Designing a nanobody against an Aliivibrio response regulator

A phenylalanine on a strand, flanked by helices, marked the site of interest on the target, a response regulator transcription factor from an unclassified Aliivibrio, or possibly one domain of it. All structures and effects on binding described here were computed, and none was measured.

The target sequence: MKNKINVILVDDIKFSRKVISFIINKNFGDKVNILDANNSNDVQSILNKNITINGIISDIMMPNGDGLELIHMLSGHNHKIPMIIVSSVNKKNIEKALNKAESSGVNILNAFKKPILAEDIVISIESFMQQEVNNQQVDYYV

The starting nanobody: DVQLQESGGGLVQAGGSLRLSCAASGSISDALIVGWWRQAPGKEREFVARINSRGRIYLADSVKGRFTISIDSAENTLALQMNRLKPEDTAVYYCFANDGRAYWGQGTQVTVSS

The predicted pose of the binder on its target:
């Protein structure tokens, strides 16, 4: 039996999370467990549990700079959890967030402008699964 | 739209080397992320290597130490140098660029014979 992966989906807007969740569920079914987070504090709570997190999909443009707080929190985490950034803002602001995250040692696999396309979500999830499928080759930086 | 065209694929014996190149219609240096992905027969597309806008390089563990990714800004091309190739590296290799939206090349076949 193949292992189920755990993915944190971060957005302060519930409808945005439901759209992405629908696409994931449609394409992967029970292979992916989606853990909803409204903000960085929710992510901290999830990371404090004794479960393996295989990936994070996050909107970084959350109120009160909470997206940057999320990046700061993840920079202190020992695991190199791959992260996908999704944002409604322009390329310049996405680039700023990418640079901040990567200079902090956070593993940013990709970044997309909203609305994120279903294909981009699917490829992102497949990338998170690759680490589990290729355990013999152990991907530390995916 | 950004157009990407791969070249340099082919047949090579195990232990050999190939250099893939990707020409782009837009500035590669201005992209958020550029890189290479691959898809082996019967498998899902998987990450190989990327460069971000500040020049930071990430490699999949399966290719670390064997593959090198680089940008030639003057030629506006992205390259993947593949050394010590193994049969499991056999795949279609896709050039990838992201400026907020993802762009993919059509792919180039790499076949590594044992």
């Amino acid at each position: 039996m193949k292992n189920k992966i755990n993915v944190i989906l971060v957005d302060d807007i519930k409808f945005s999370r439901k759209v992405i969740s629908f696409i994931i569920n449609k394409n992967f079914g029970d292979k992916v467990n989606i853990l909803d987070a409204n903000n960085s504090n929710d992510v901290q709570s999830i990371l404090n549990k004794n479960i393996t997190i295989n990936g994070i999909i996050s909107d970084i443009m959350m109120p009160n700079g909470d997206g940057l707080e999320l990046i700061h929190m993840l920079s202190g985490h020992n695991h190199k959890i791959p992260m996908i950034i999704v944002s409604s803002v322009n390329k310049k602001n996405i680039e700023k967030a990418l640079n901040k995250a990567e200079s902090s040692g956070v593993n940013i696999l990709n970044a997309f402008k909203k609305p994120i396309l279903a294909e981009d979500i699917v490829i992102s999830i497949e990338s998170f699964m690759q680490q589990e499928v290729n355990n013999q080759q152990v991907d530390y930086y995916v | 739209d950004v157009q990407l065209q791969e070249s340099g694929g082919g047949l090579v014996q195990a232990g050999g080397s190939l250099r893939l190149s990707c020409a782009a219609s837009g500035s590669i240096s201005d992209a958020l992320i550029v890189g290479w992905w691959r898809q082996a027969p019967g498998k899902e597309r998987e990450f190989v290597a990327r460069i971000n806008s500040r020049g930071r390089i990430y490699l999949a563990d399966s290719v670390k130490g064997r593959f090198t990714i680089s940008i030639d800004s003057a030629e506006n091309t992205l390259a993947l140098q593949m050394n010590r190739l193994k049969p499991e590296d056999t795949a279609v290799y896709y050039c990838f660029a992201n400026d907020g939206r993802a762009y993919w090349g059509q792919g180039t076949q790499v076949t590594v014979s044992s």

Residues are numbered sequentially along each chain, not by an antibody scheme. Every replacement was made in the nanobody and compared with the baseline, the best design up to that point.

1. G100D replaced a CDR3 glycine that formed a backbone-to-backbone hydrogen bond with the target's Lys113. Predicted affinity fell. The variant had no reliable pose, so we could only guess that this spot tolerated a carboxylate poorly.

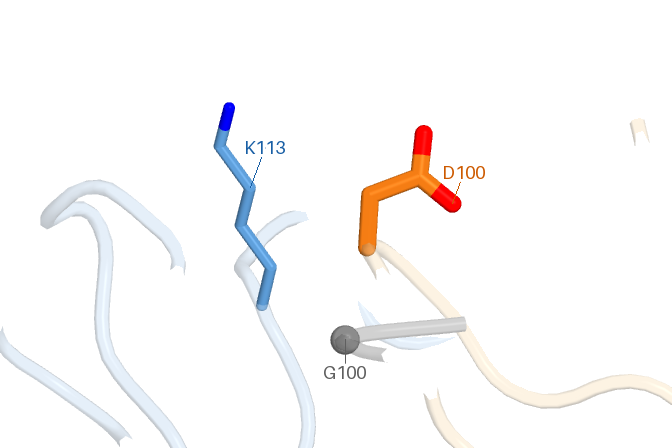
G100D beside target Lys113, with the old side chain gray, the new one orange and target residues blue. The close-ups each come from a single predicted structure, whose polar contacts are dashed; only those that persist from model to model count as bonds in the text.

2. R50K shortened a CDR2 arginine that hydrogen-bonded to the backbone of target Ile108. The variant scored level with the baseline and was not kept. Lysine bonded to the backbone of both Ile108 and Leu109, suggesting that either long, positive donor could serve.

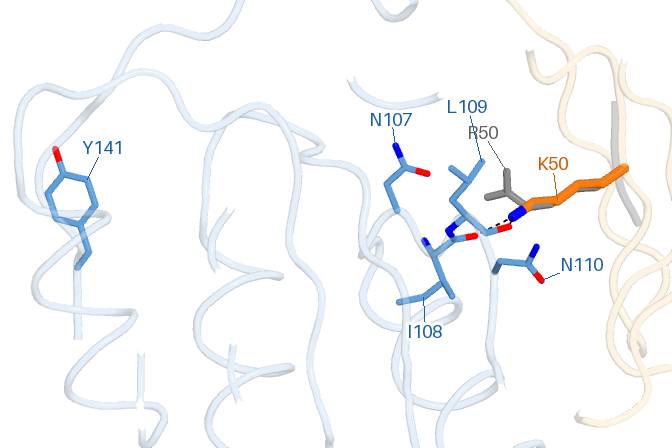
R50K with target residues Asn107 through Asn110 and Tyr141.

3. F96Y and G100F came together in CDR3, where Phe96 rested against target Asn110 and Gly100 held the backbone of Lys113. The pair was predicted to improve binding and entered the baseline. In a shifted pose, Tyr96 hydrogen-bonded to Asn110, while Phe100 kept the backbone bond and lay against the target's Lys91, Ile94 and Ala111. The binder's Arg45 also gained a salt bridge to target Glu126. Covering nonpolar surface with a ring plausibly helped, but neither replacement could be credited alone.

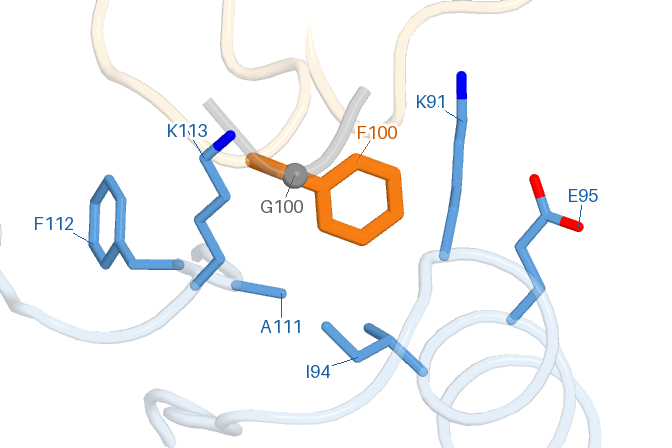
G100F with target Lys91, Ile94, Glu95, Ala111, Phe112 and Lys113.

4. R101V removed a CDR3 arginine that bonded to the backbone of target Lys113 and Pro115, touched Leu117 and formed a salt bridge with Asp120. This variant was expected to be a weaker binder. Valine made no lasting contact, probably because it had neither the reach nor the charge, and the binder's Arg45 lost its salt bridge too.

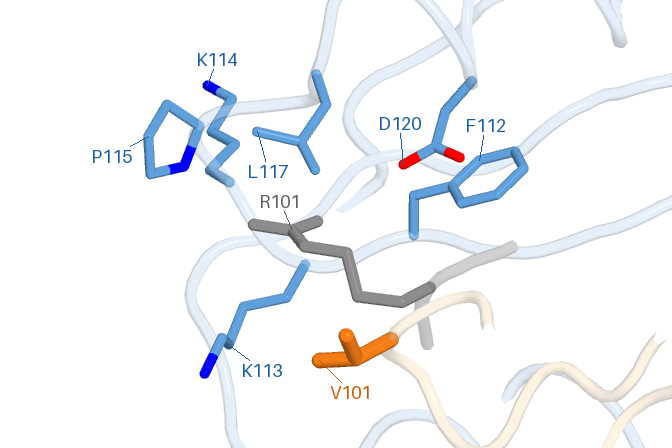
R101V with target Phe112 through Pro115, Leu117 and Asp120.

5. Y96G stripped away the side chain that hydrogen-bonded to target Asn110. Predicted affinity fell sharply, and no dependable pose emerged. Losing the ring may have left a gap or loosened the base of CDR3.

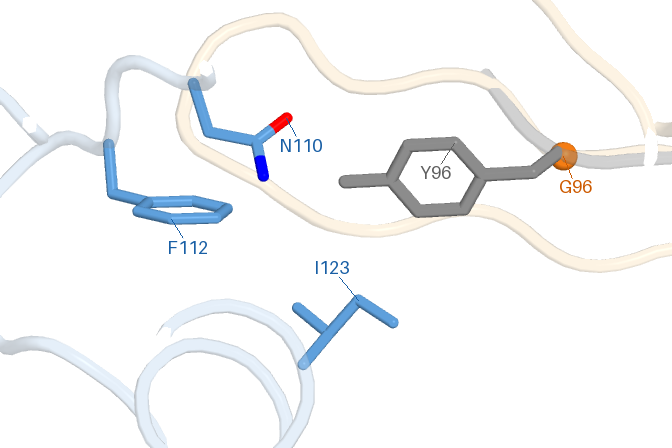
Y96G laid onto the earlier design's pose, with target Asn110, Phe112 and Ile123.

6. A102L enlarged a CDR3 alanine that only grazed the target's Phe112 and Asp120. The variant scored far above the baseline and took its place. Leucine nestled against target Phe112 and Ile123, apparently filling a hydrophobic space that alanine could not. The gain came even though the binder's Tyr96 lost its hydrogen bond to Asn110.

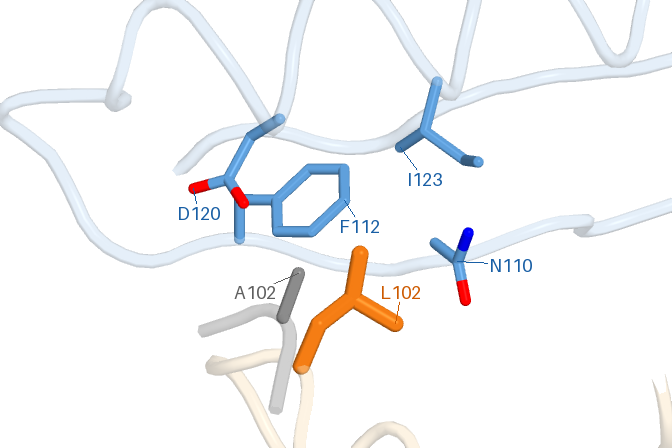
A102L with target Asn110, Phe112, Asp120 and Ile123.

7. N52T changed a CDR2 asparagine that by now had no consistent contact with the target. Predicted affinity held steady, and the baseline stayed. Threonine touched and hydrogen-bonded to target Glu102, but such a bond may merely have replaced one with water.

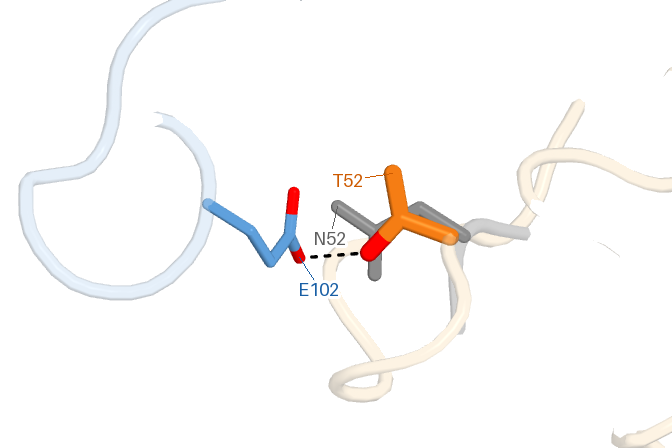
N52T beside target Glu102.

8. I33S put a small polar residue in CDR1, where isoleucine leaned on target Leu109. Binding was predicted to be about the same, and isoleucine was retained. Serine only brushed Leu109 and Asn110, but the pose moved and the binder's Phe47 and Arg50 reached target Glu132, perhaps offsetting the loss.

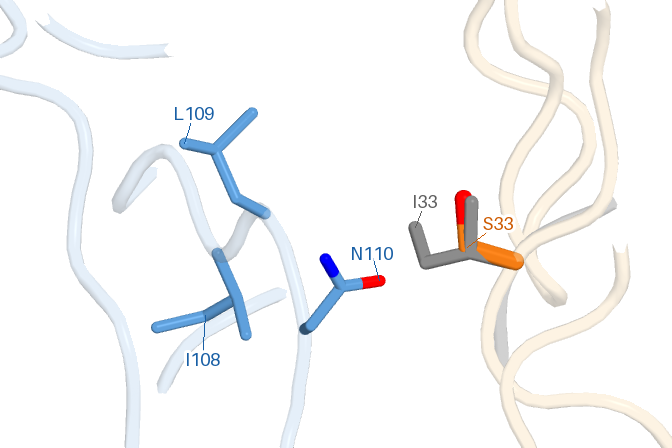
I33S with target Ile108, Leu109 and Asn110.

9. Y96L replaced a tyrosine that now scarcely met target Asn110. The variant scored below the baseline. Leucine found no stable contact, and the binder's Trp37 and Arg45 lost their packing against target Ser127 and Ile123. Together with the glycine result, this suggested that the ring supported the surrounding interface more than it gripped the target.

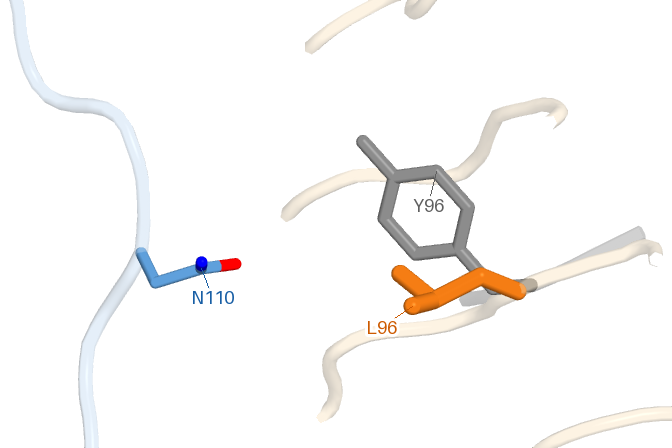
Y96L beside target Asn110.

10. R56Y in CDR2 was combined with Y96S in CDR3. Arg56 had lightly touched the target's Gly105, Val138 and Tyr140, and Tyr96 had grazed Asn110. The pair was predicted to impair binding severely. The pose changed, with Tyr56 against target Glu102 and Ser103, Ser96 holding nothing, and the binder's Trp37 and Arg45 losing their packing on Glu126. Removing the ring at 96 was a likely contributor, given the earlier variants, but the effect of Tyr56 could not be separated.

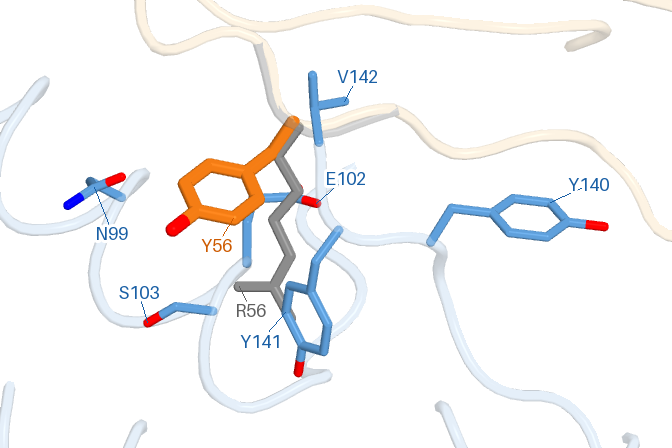
R56Y with the old binder laid onto the new pose, showing target Asn99, Glu102, Ser103 and Tyr140 through Val142.

11. S53R lengthened a CDR2 serine that hydrogen-bonded to target Glu102. Predicted affinity rose, and the replacement was carried forward. Arginine formed salt bridges with the target's Glu95 and Glu102 and a hydrogen bond with Asn99. Pairing with both acids on this helix seemed to outweigh the like charge of nearby target Lys91.

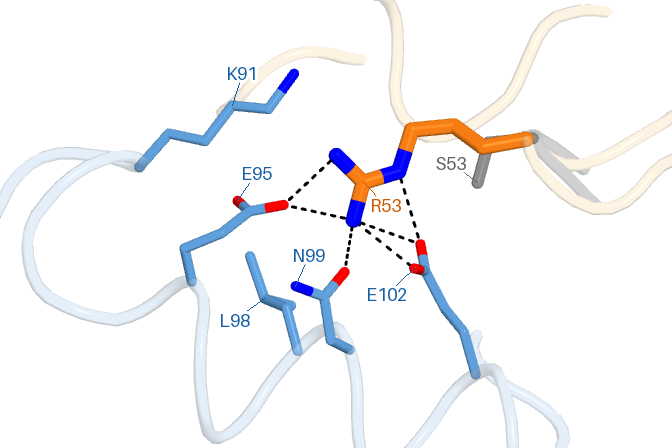
S53R with target Lys91, Glu95, Leu98, Asn99 and Glu102.

12. R54Y replaced the next CDR2 residue, which lay against target Glu102 and Ser103. The variant was expected to bind about as well as the baseline and was set aside. Tyrosine touched Glu102 and hydrogen-bonded to Asn99, while the salt bridge to Glu102 passed from the binder's Arg53 to Arg56. The loop appeared to trade contacts without a net gain.

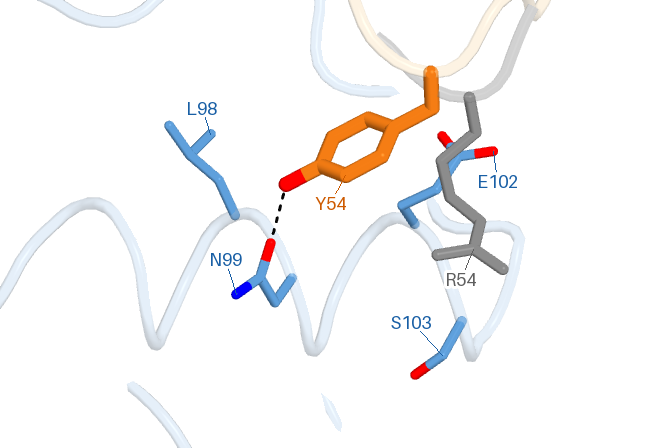
R54Y with target Leu98, Asn99, Glu102 and Ser103.

13. L102F put a ring where leucine rested on target Phe112. A weaker binder was expected from this variant. Phenylalanine touched the target's Asn110, Phe112 and Ile123, so the contacts did not explain the loss. With alanine apparently too small, the ring may have been too bulky or rigid.

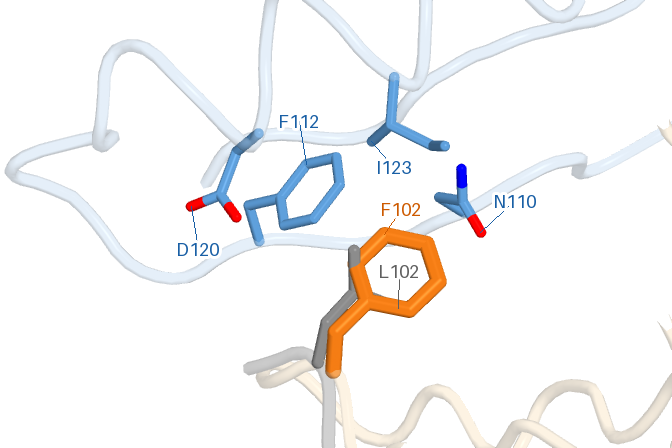
L102F with target Asn110, Phe112, Asp120 and Ile123.

14. N98E altered a CDR3 asparagine that sat against target Asn110 and hydrogen-bonded to the backbone of Ala111. Predicted affinity dropped steeply. Glutamate kept a bond to Ala111 but lay against Phe112, and the pose shifted, costing the binder's Arg50 and Arg56 their links to target Asn107, Gly105 and Asp139. A longer, charged side chain probably fitted badly against this uncharged stretch of strand.

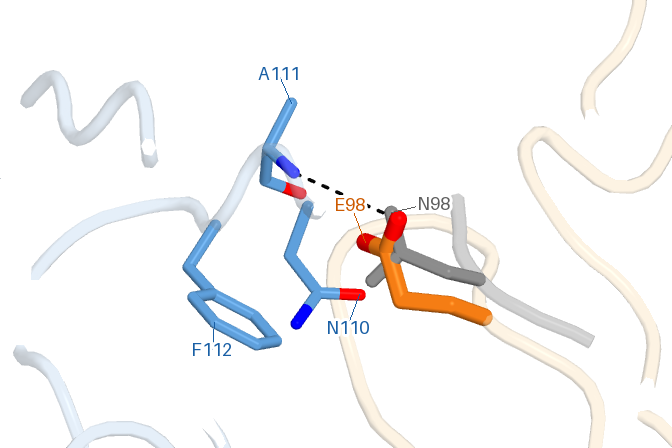
N98E with target Asn110, Ala111 and Phe112.

15. I57V trimmed a CDR2 isoleucine in marginal contact with target Val138 and Asp139. The variant scored about even with the baseline and was not adopted. Valine merely skimmed target Val142, and the binder's Arg56 lost its salt bridge to Asp139, suggesting that this edge contributed little.

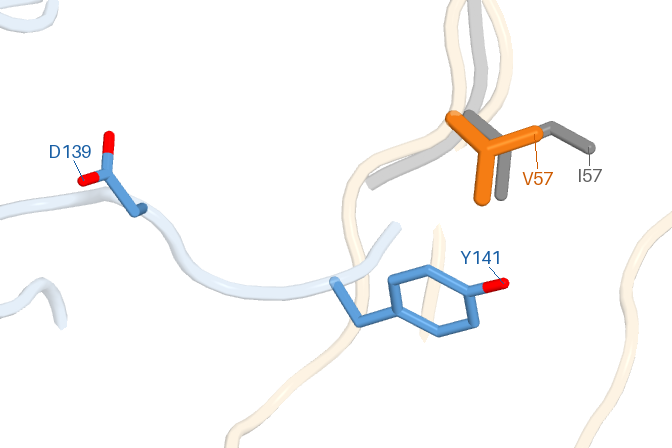
I57V with target Asp139 and Tyr141.

The best design carried S53R, F96Y, G100F and A102L. It had a confidently modelled interface and was expected to be a far stronger binder than the starting nanobody.

Its sequence: DVQLQESGGGLVQAGGSLRLSCAASGSISDALIVGWWRQAPGKEREFVARINRRGRIYLADSVKGRFTISIDSAENTLALQMNRLKPEDTAVYYCYANDFRLYWGQGTQVTVSS

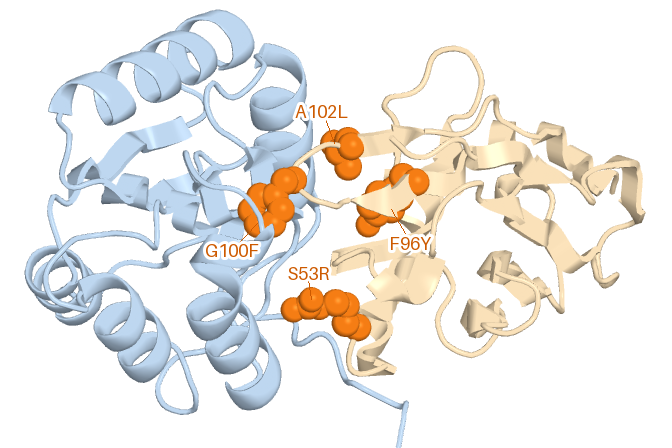
The final complex, with the target pale blue, the binder pale orange and side chains that differ from the start as orange spheres.

What, then, did this target want? Above all, the predictions favored CDR3 covering the strand around target Phe112. Leucine at binder position 102 did better than alanine or phenylalanine. Phenylalanine at 100, introduced together with Tyr96, covered the target's Ile94, Leu98 and Phe112 while bonding to the strand's backbone. Position 96 seemed to need an aromatic ring, and 98 preferred a neutral asparagine to glutamate.

Around that center, the predictions favored arginine at binder position 53, facing target Glu95 and Glu102, and at 101, although its contacts were not evident in the final model. The framework's Trp37, Arg45 and Trp104 rested on the target helix bearing Ile123. Binder positions 33, 50, 52, 54 and 57 tolerated the replacements tried without gaining from them. The changes to avoid were acids at 98 or 100, loss of the ring at 96, a short nonpolar residue at 101 and a ring at 102.